Q: A histidine on a target strand, flanked by antibody phenylalanines, stands out at this site on the DUF4399 domain-containing protein.

The target sequence is: MKTFMSRAALAGLMLGASMLASAADIPRTKAPEGASVFIVTPVNGDTVAKTFKVKFGVSDISLAPAGDQTPHTGHHHLLVDVDKLPAENMPIPADAQHIHFGKAQTETELTLAPGKHTLQLELGDKNHVPFDPPIVSEKITITVK

The starting antibody Fv is: VH: QVQLQESGPGLVKPSETLSLTCTVSGFSLSVNDIHWVRQAPGKGLEWLGVISGTGVKFYNTPFTSRLTISVDTSKNQFSLKLSSVTAADTAVYYCARDNPWYLDHWGQGTLVTVSS VL: EIVLTQSPDFQSVTPKEKVTITCRASQSLDVFLHWYQQKPDQSPKLLIKHASTLESGIPSRFSGSGSGTDFTLTINSLEAEDAATYYCQQNFEFPWTFGQGTKLEIK

This is the structural model for those sequences.
């Protein structure tokens, strides 16, 4: 019996002041009709320098800072080398491989070790929880020199 | 059991490169990241940077030209190199484990003194 | 970068008093604010996570509150072993940052 939840499960206890006495669902925001997110640059298969810029795009949803109550808004989370999407009923992790853009930023710089890496975007709602259904980009593979 | 241990020389001359190693055990590098934090004598904590087991890196802005953080997963080791050091780089250097969102395990720290 | 300003920088305290330490952020962090305790000659230890959740093994006399820009750490009946320096830290965005610290000493 584990008293310690996984890093994704533990986040659910903190955000939104929720009580997670059991595997209780965290409220999820319905995705706006037609909402999408995508990586503008780099593109799948690109070779990039060790330090490079990533640009984010959205369609049919607007960006707002984390915690903003404006309907039909979200903010970017950049997933780097993440095989499985975060759990849908918990806040998206915030670490080096799950990068939180809570000021509604639309770009960042990354520094990666040489070799192949994957990038994928997922939008979080005002409480950093994936939308229902999740709004995620295609996963791209890049090569870092 | 989660363990982190910093090691490296205690004394470095000005203008040279400071090199440290953090050896870790008791957790998966595919799940947790390692952060470097330093503390000058009598001063507060200063975040230096982070690296994941797959080599995703962030450096604190003042250090982007001088700091290199790396990982060798075959040895469960993380390395820090800080070039062109001055007396202002004298500090205790910590490595710490990220349990996403916060630093839940810290090494004991190693003091590095920059002096002629 | 996000600046965290703690108050006070230093406080001389008496056992059994209620002690309040504040951390003010230069921008909203939502609840991405954490508290650490560092005793003399020791590594920092996680105390409060996500503004208000007590880390396992931490005494219930510690509590945290706040969201957005204003956060508070409270010690409700100080004990002698609570003499330490306390830091707030944000992970709302990189670079992560710490407050300058609040040192508590026993009178």

How do they meet?

A: Every structure here is modelled, and every statement about binding comes from computation, not measurement. Numbering is sequential along each chain; H: and L: mark the antibody's heavy and light chains, and unprefixed residues are the target's. CDR-H2 pairs its backbone with Thr111 and Ala113, CDR-H3 lies against Pro93 through Asp95, and the light chain surrounds that histidine, His100.

Q: What happens in the first round, with L:Phe92Tyr in CDR-L3?

A: Predicted binding is essentially unchanged. Phenylalanine rests against Ala66, His100 and Gly102, with its backbone hydrogen-bonded to His100. Tyrosine keeps only the His100 interactions, in a shifted pose where H:Phe58 leaves Leu110. The start remains the working design.

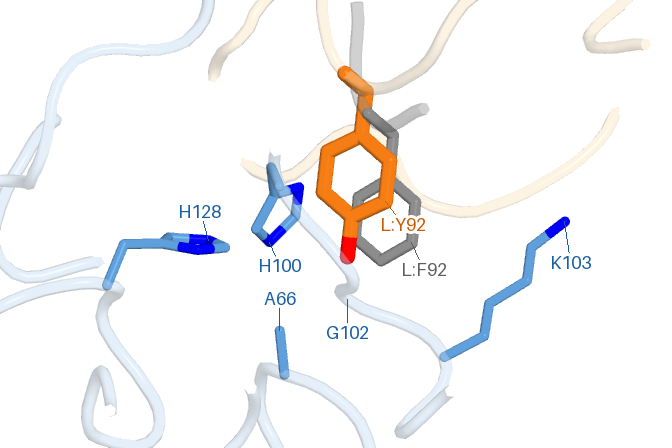
L:Phe92Tyr is shown near Ala66, His100 and Gly102, with the old side chain gray, the new one orange and target residues blue. The close-ups each come from a single predicted structure, whose polar contacts are dashed; the text goes by what most predictions agree on, which may be fewer bonds.

Q: What about H:Asp33Tyr/H:Lys57Ser, in CDR-H1 and CDR-H2?

A: The pair reduces predicted binding and is dropped. Tyrosine removes a negative charge near Asp95 and lies along Asp95, Ala96 and Gln97, but gives up aspartate's hydrogen bond to the Ala96 backbone. Serine keeps lysine's backbone bond to Thr111 without its packing there. The pose moves, and either edit could be responsible.

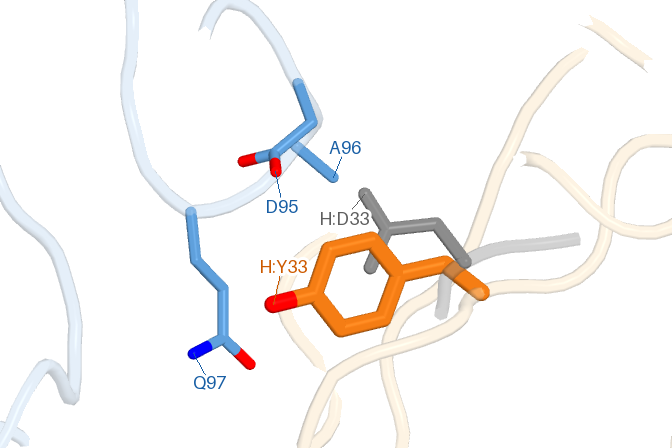
H:Asp33Tyr is shown with Asp95, Ala96 and Gln97.

Q: How does H:Asn99Phe/L:Asn91Ile fare, in the two CDR3 loops?

A: Predicted binding is greatly reduced. H:Asn99 only grazes Arg7 and Leu10, as L:Asn91 does Ala94. The variant cannot be placed reliably on the target, so contacts offer no explanation.

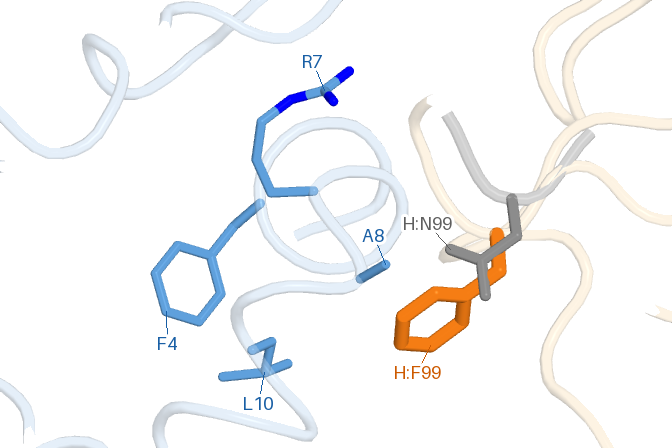
H:Asn99Phe appears with Phe4, Arg7, Ala8 and Leu10.

Q: And H:Lys57Ile alone?

A: Predicted binding is greatly improved, and this becomes the working design. Both residues sit against Thr111 and bond backbone to backbone with it, while H:Phe58 loses Leu110, so the contacts do not explain the gain. Possibly isoleucine, branched at its beta carbon, favors the extended shape needed beside a target strand.

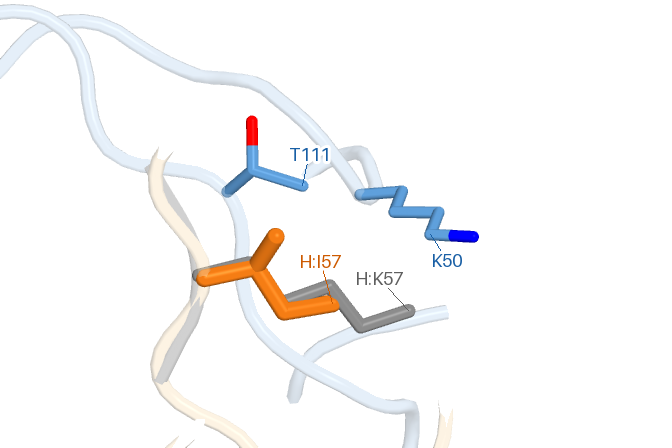
H:Lys57Ile is drawn with Lys50 and Thr111.

Q: What does the neighboring edit H:Phe58Leu do?

A: It sharply reduces predicted binding. Leucine still meets Ile99 and adds Ala96, but the pose changes: L:Gln27 loses its packing against Lys103, L:Phe32 leaves His100, and L:Asn91 loses the hydrogen bond it makes to the Ala94 backbone in the working design. The larger ring may help seat both chains.

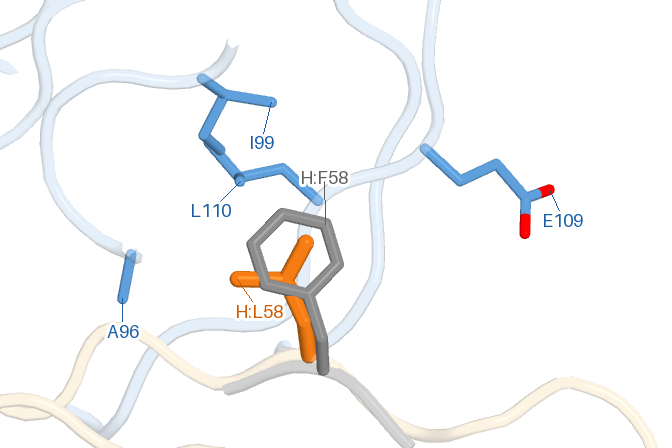
H:Phe58Leu is shown among Ala96, Ile99, Glu109 and Leu110.

Q: What comes of H:Ser52Thr/L:Phe92Val?

A: Predicted binding is much reduced. In CDR-H2, threonine touches Ala96 and Gln97 but lacks serine's hydrogen bond to Gln97. Valine keeps the backbone bond to His100 without the ring's packing. In the altered pose H:Trp101 reaches Ile92, but hydrogen bonds from H:Asp33 to Ala96 and H:Thr54 to Gln97 disappear, as does L:Gln27's packing against Lys103. Neither edit can be singled out.

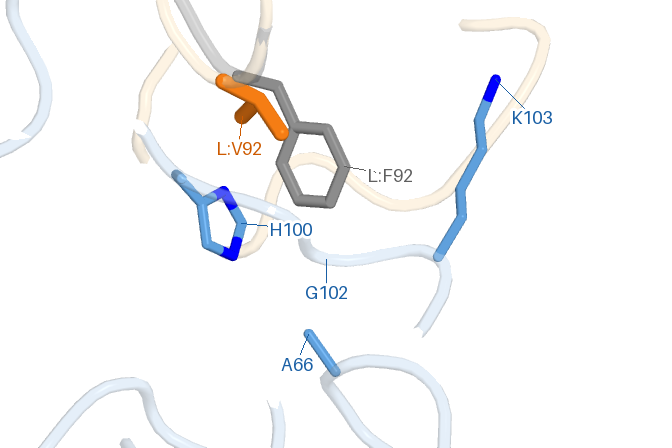
L:Phe92Val appears with Ala66, His100, Gly102 and Lys103.

Q: How does the round with H:Thr54Tyr/L:Lys49Met go?

A: Here predicted binding is strongly reduced. H:Thr54 in CDR-H2 hydrogen-bonds to Asp81 and Gln97, whereas the framework residue L:Lys49 has no consistent target contact. Tyrosine may be too bulky for that polar spot, but no dependable pose emerges, and the framework edit may also matter.

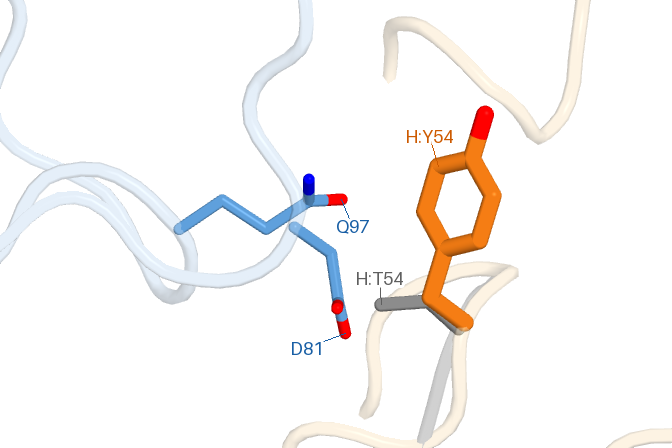
H:Thr54Tyr is drawn beside Asp81 and Gln97.

Q: And H:Ser52His/L:Asn91Leu?

A: Predicted binding is greatly reduced, and the model settles on no clear arrangement. The original side chains hydrogen-bond to Gln97 and the Ala94 backbone, respectively. Histidine needs more room than serine, and leucine's side chain cannot hydrogen-bond, so either might disturb the fit.

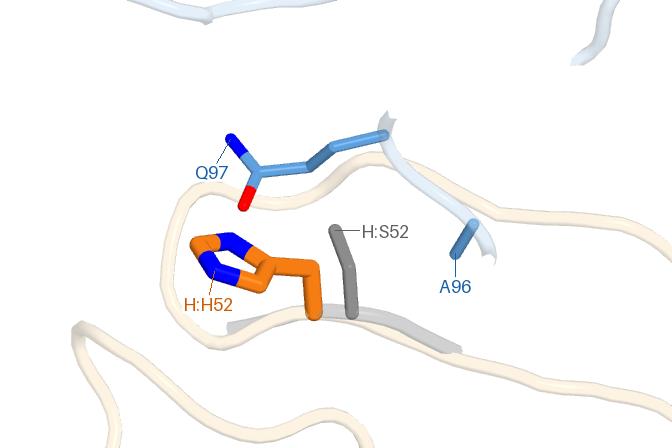
H:Ser52His is shown beside Ala96 and Gln97.

Q: What is the effect of L:Phe92Gln?

A: It reduces predicted binding. Glutamine keeps the backbone bond and adds a side-chain hydrogen bond to His100, and H:Trp101 gains Ile92 as the pose moves. However, the packing against Ala66, His100 and Gly102 is gone. Since tyrosine is tolerated, an aromatic ring against His100 seems to be what matters.

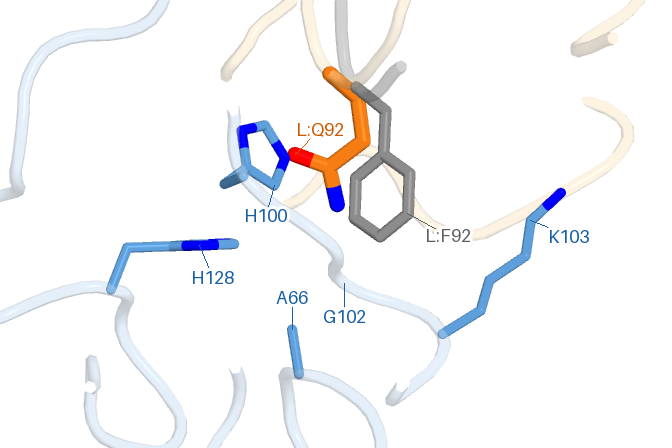
L:Phe92Gln appears near Ala66, His100 and Gly102.

Q: What about H:Pro100Leu in CDR-H3?

A: Predicted binding stays about the same, so the edit is not kept. In the working design, proline only brushes Pro93, Ala94 and Asp95. Leucine settles against Pro93 and bonds backbone to backbone with Ala94, while H:Trp101 gains Pro91 and Ile92. Extra contacts alone do not guarantee a gain.

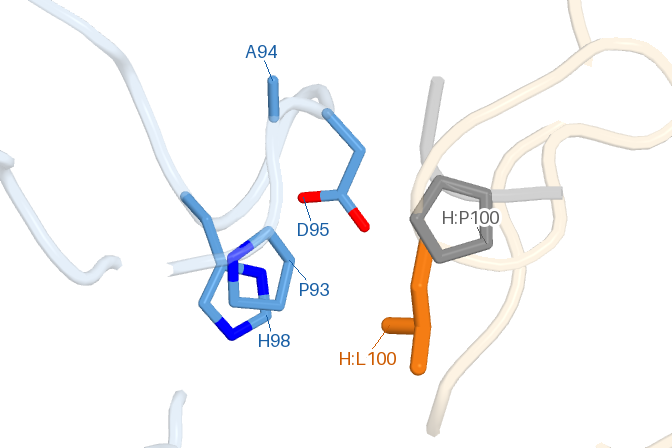
H:Pro100Leu is drawn with Pro93, Ala94 and Asp95.

Q: How does H:Ile57Arg compare?

A: Predicted binding is severely reduced. Isoleucine lies against Thr111, but the arginine variant has no trustworthy pose to inspect. Like lysine, arginine is long, flexible and positively charged, which may suit this position near Lys50 poorly.

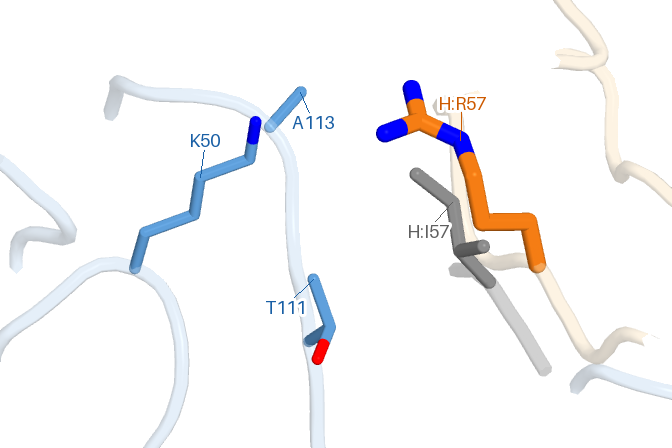
H:Ile57Arg is shown with Lys50, Thr111 and Ala113.

Q: And H:Ile57Tyr?

A: This too greatly reduces predicted binding. Tyrosine spreads over Thr111, Leu112 and Ala113 and hydrogen-bonds to Lys50, but the backbone bond to Thr111 is lost, along with the bonds from H:Ser52 and H:Thr54 to Gln97. The large ring may disrupt the loop's pairing with the strand. Isoleucine stays.

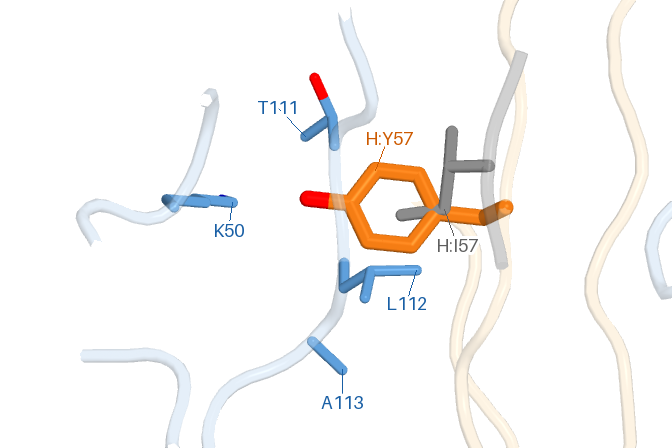
H:Ile57Tyr appears with Lys50, Thr111, Leu112 and Ala113.

Q: What happens with H:Pro100His?

A: Predicted binding is improved, and the edit joins the working design. Where proline makes only glancing contact, histidine rests against Pro93 and forms a backbone bond to Ala94, with H:Trp101 reaching Pro91 and Ile92. Leucine does all that too, but histidine also hydrogen-bonds to Asp95, which plausibly makes the difference.

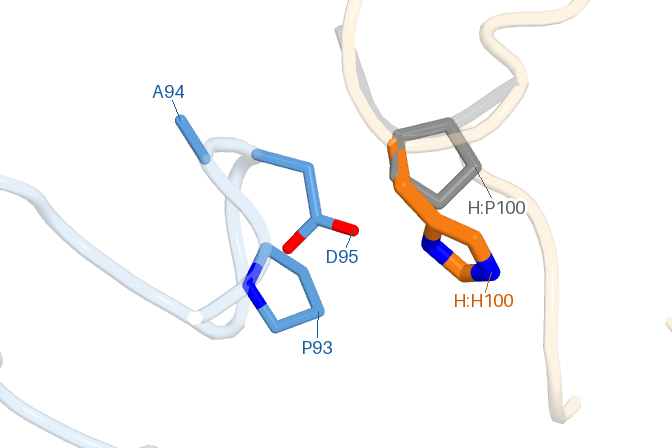
H:Pro100His is shown beside Pro93, Ala94 and Asp95.

Q: What does H:Thr54His give?

A: Predicted binding is reduced, so threonine stays. Histidine touches Asp81 and Gln97 and retains the hydrogen bond to Gln97, but loses the one to Asp81. A small hydroxyl-bearing side chain appears to match that carboxylate better.

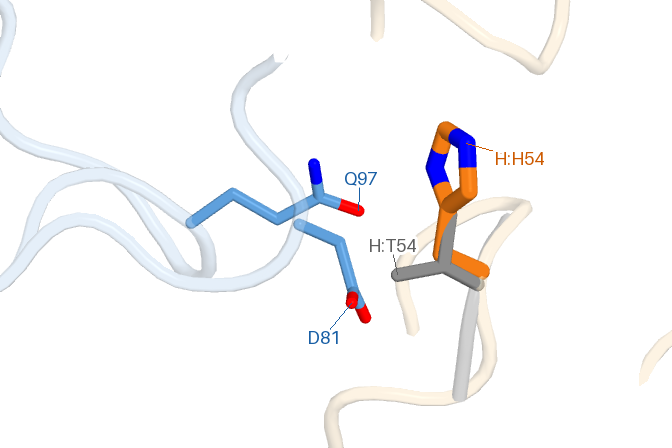
H:Thr54His is drawn with Asp81 and Gln97.

Q: How about H:Val31Thr/L:Val31Phe, in the two CDR1 loops?

A: Together they improve predicted binding, and both enter the working design. Neither valine holds a lasting target contact at this stage, nor does H:Thr31, but L:Phe31 reaches Pro91 and His128. The pose adjusts, bringing H:Asp33 against Ala96 while H:Ser52 and H:Thr54 lose their hydrogen bonds to Gln97. Aromatic rings generally pack well with proline and histidine, though this round cannot separate the two edits.

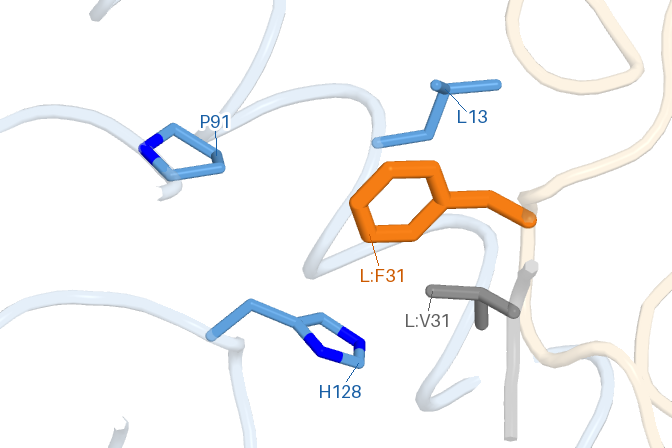
L:Val31Phe appears with Leu13, Pro91 and His128.

Q: What follows from H:Ser52Asn?

A: Predicted binding is greatly reduced. Asparagine keeps serine's contact with Gln97 and even adds a hydrogen bond to it, so the contacts do not account for the result. The pose does move, suggesting little room for a larger side chain.

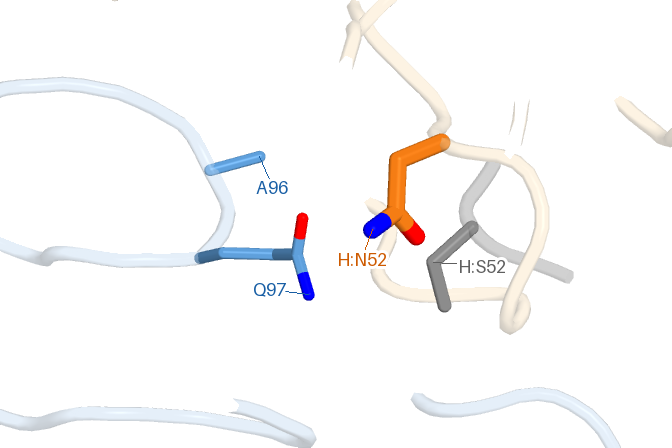
H:Ser52Asn is shown with Ala96 and Gln97.

Q: And H:Thr31Asn?

A: That leaves predicted binding practically unchanged. Neither residue engages the target consistently, and the working design keeps threonine.

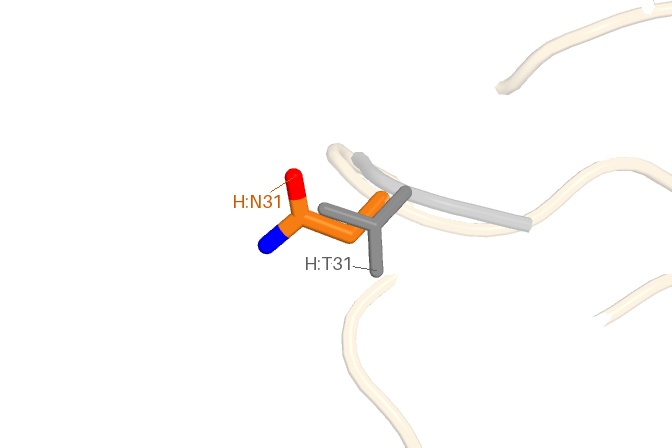
H:Thr31Asn is shown with no target residue near enough to draw.

Q: Which design comes out best overall?

A: The one carrying H:Val31Thr/H:Lys57Ile/H:Pro100His/L:Val31Phe, whose predicted binding is greatly improved over the start and whose interface is modelled with confidence.

Its sequence is: VH: QVQLQESGPGLVKPSETLSLTCTVSGFSLSTNDIHWVRQAPGKGLEWLGVISGTGVIFYNTPFTSRLTISVDTSKNQFSLKLSSVTAADTAVYYCARDNHWYLDHWGQGTLVTVSS VL: EIVLTQSPDFQSVTPKEKVTITCRASQSLDFFLHWYQQKPDQSPKLLIKHASTLESGIPSRFSGSGSGTDFTLTINSLEAEDAATYYCQQNFEFPWTFGQGTKLEIK

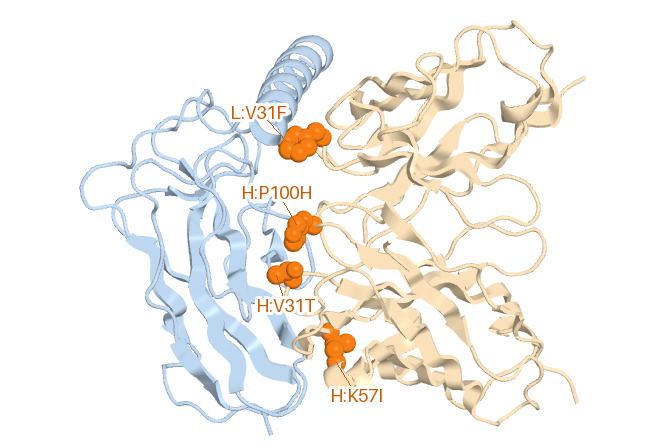
The whole final complex shows the target in pale blue and the binder in pale orange, with side chains that differ from the start as orange spheres.

Q: What does this target want from a binder?

A: The predictions favor a CDR-H2 backbone paired with Thr111 and Ala113, with branched, nonpolar H:Ile57 beside the strand. Around it, they favor small H:Ser52 at Gln97, the H:Thr54 hydroxyl at Asp81 and aromatic H:Phe58 over Ala96 and Ile99. In CDR-H3, H:His100 supplies a polar partner for Asp95 while H:Trp101 covers Pro91 through Ala94. The favored light chain sets an aromatic ring, L:Phe92, against the target's His100, with L:Phe31 against Pro91 and His128 and L:Asn91 bonded to the Ala94 backbone.

The predictions argue against long positive residues or a bulky ring in place of H:Ile57, against enlarging H:Ser52 or H:Thr54, and against removing the rings of H:Phe58 or L:Phe92, even when the replacement offers a new contact.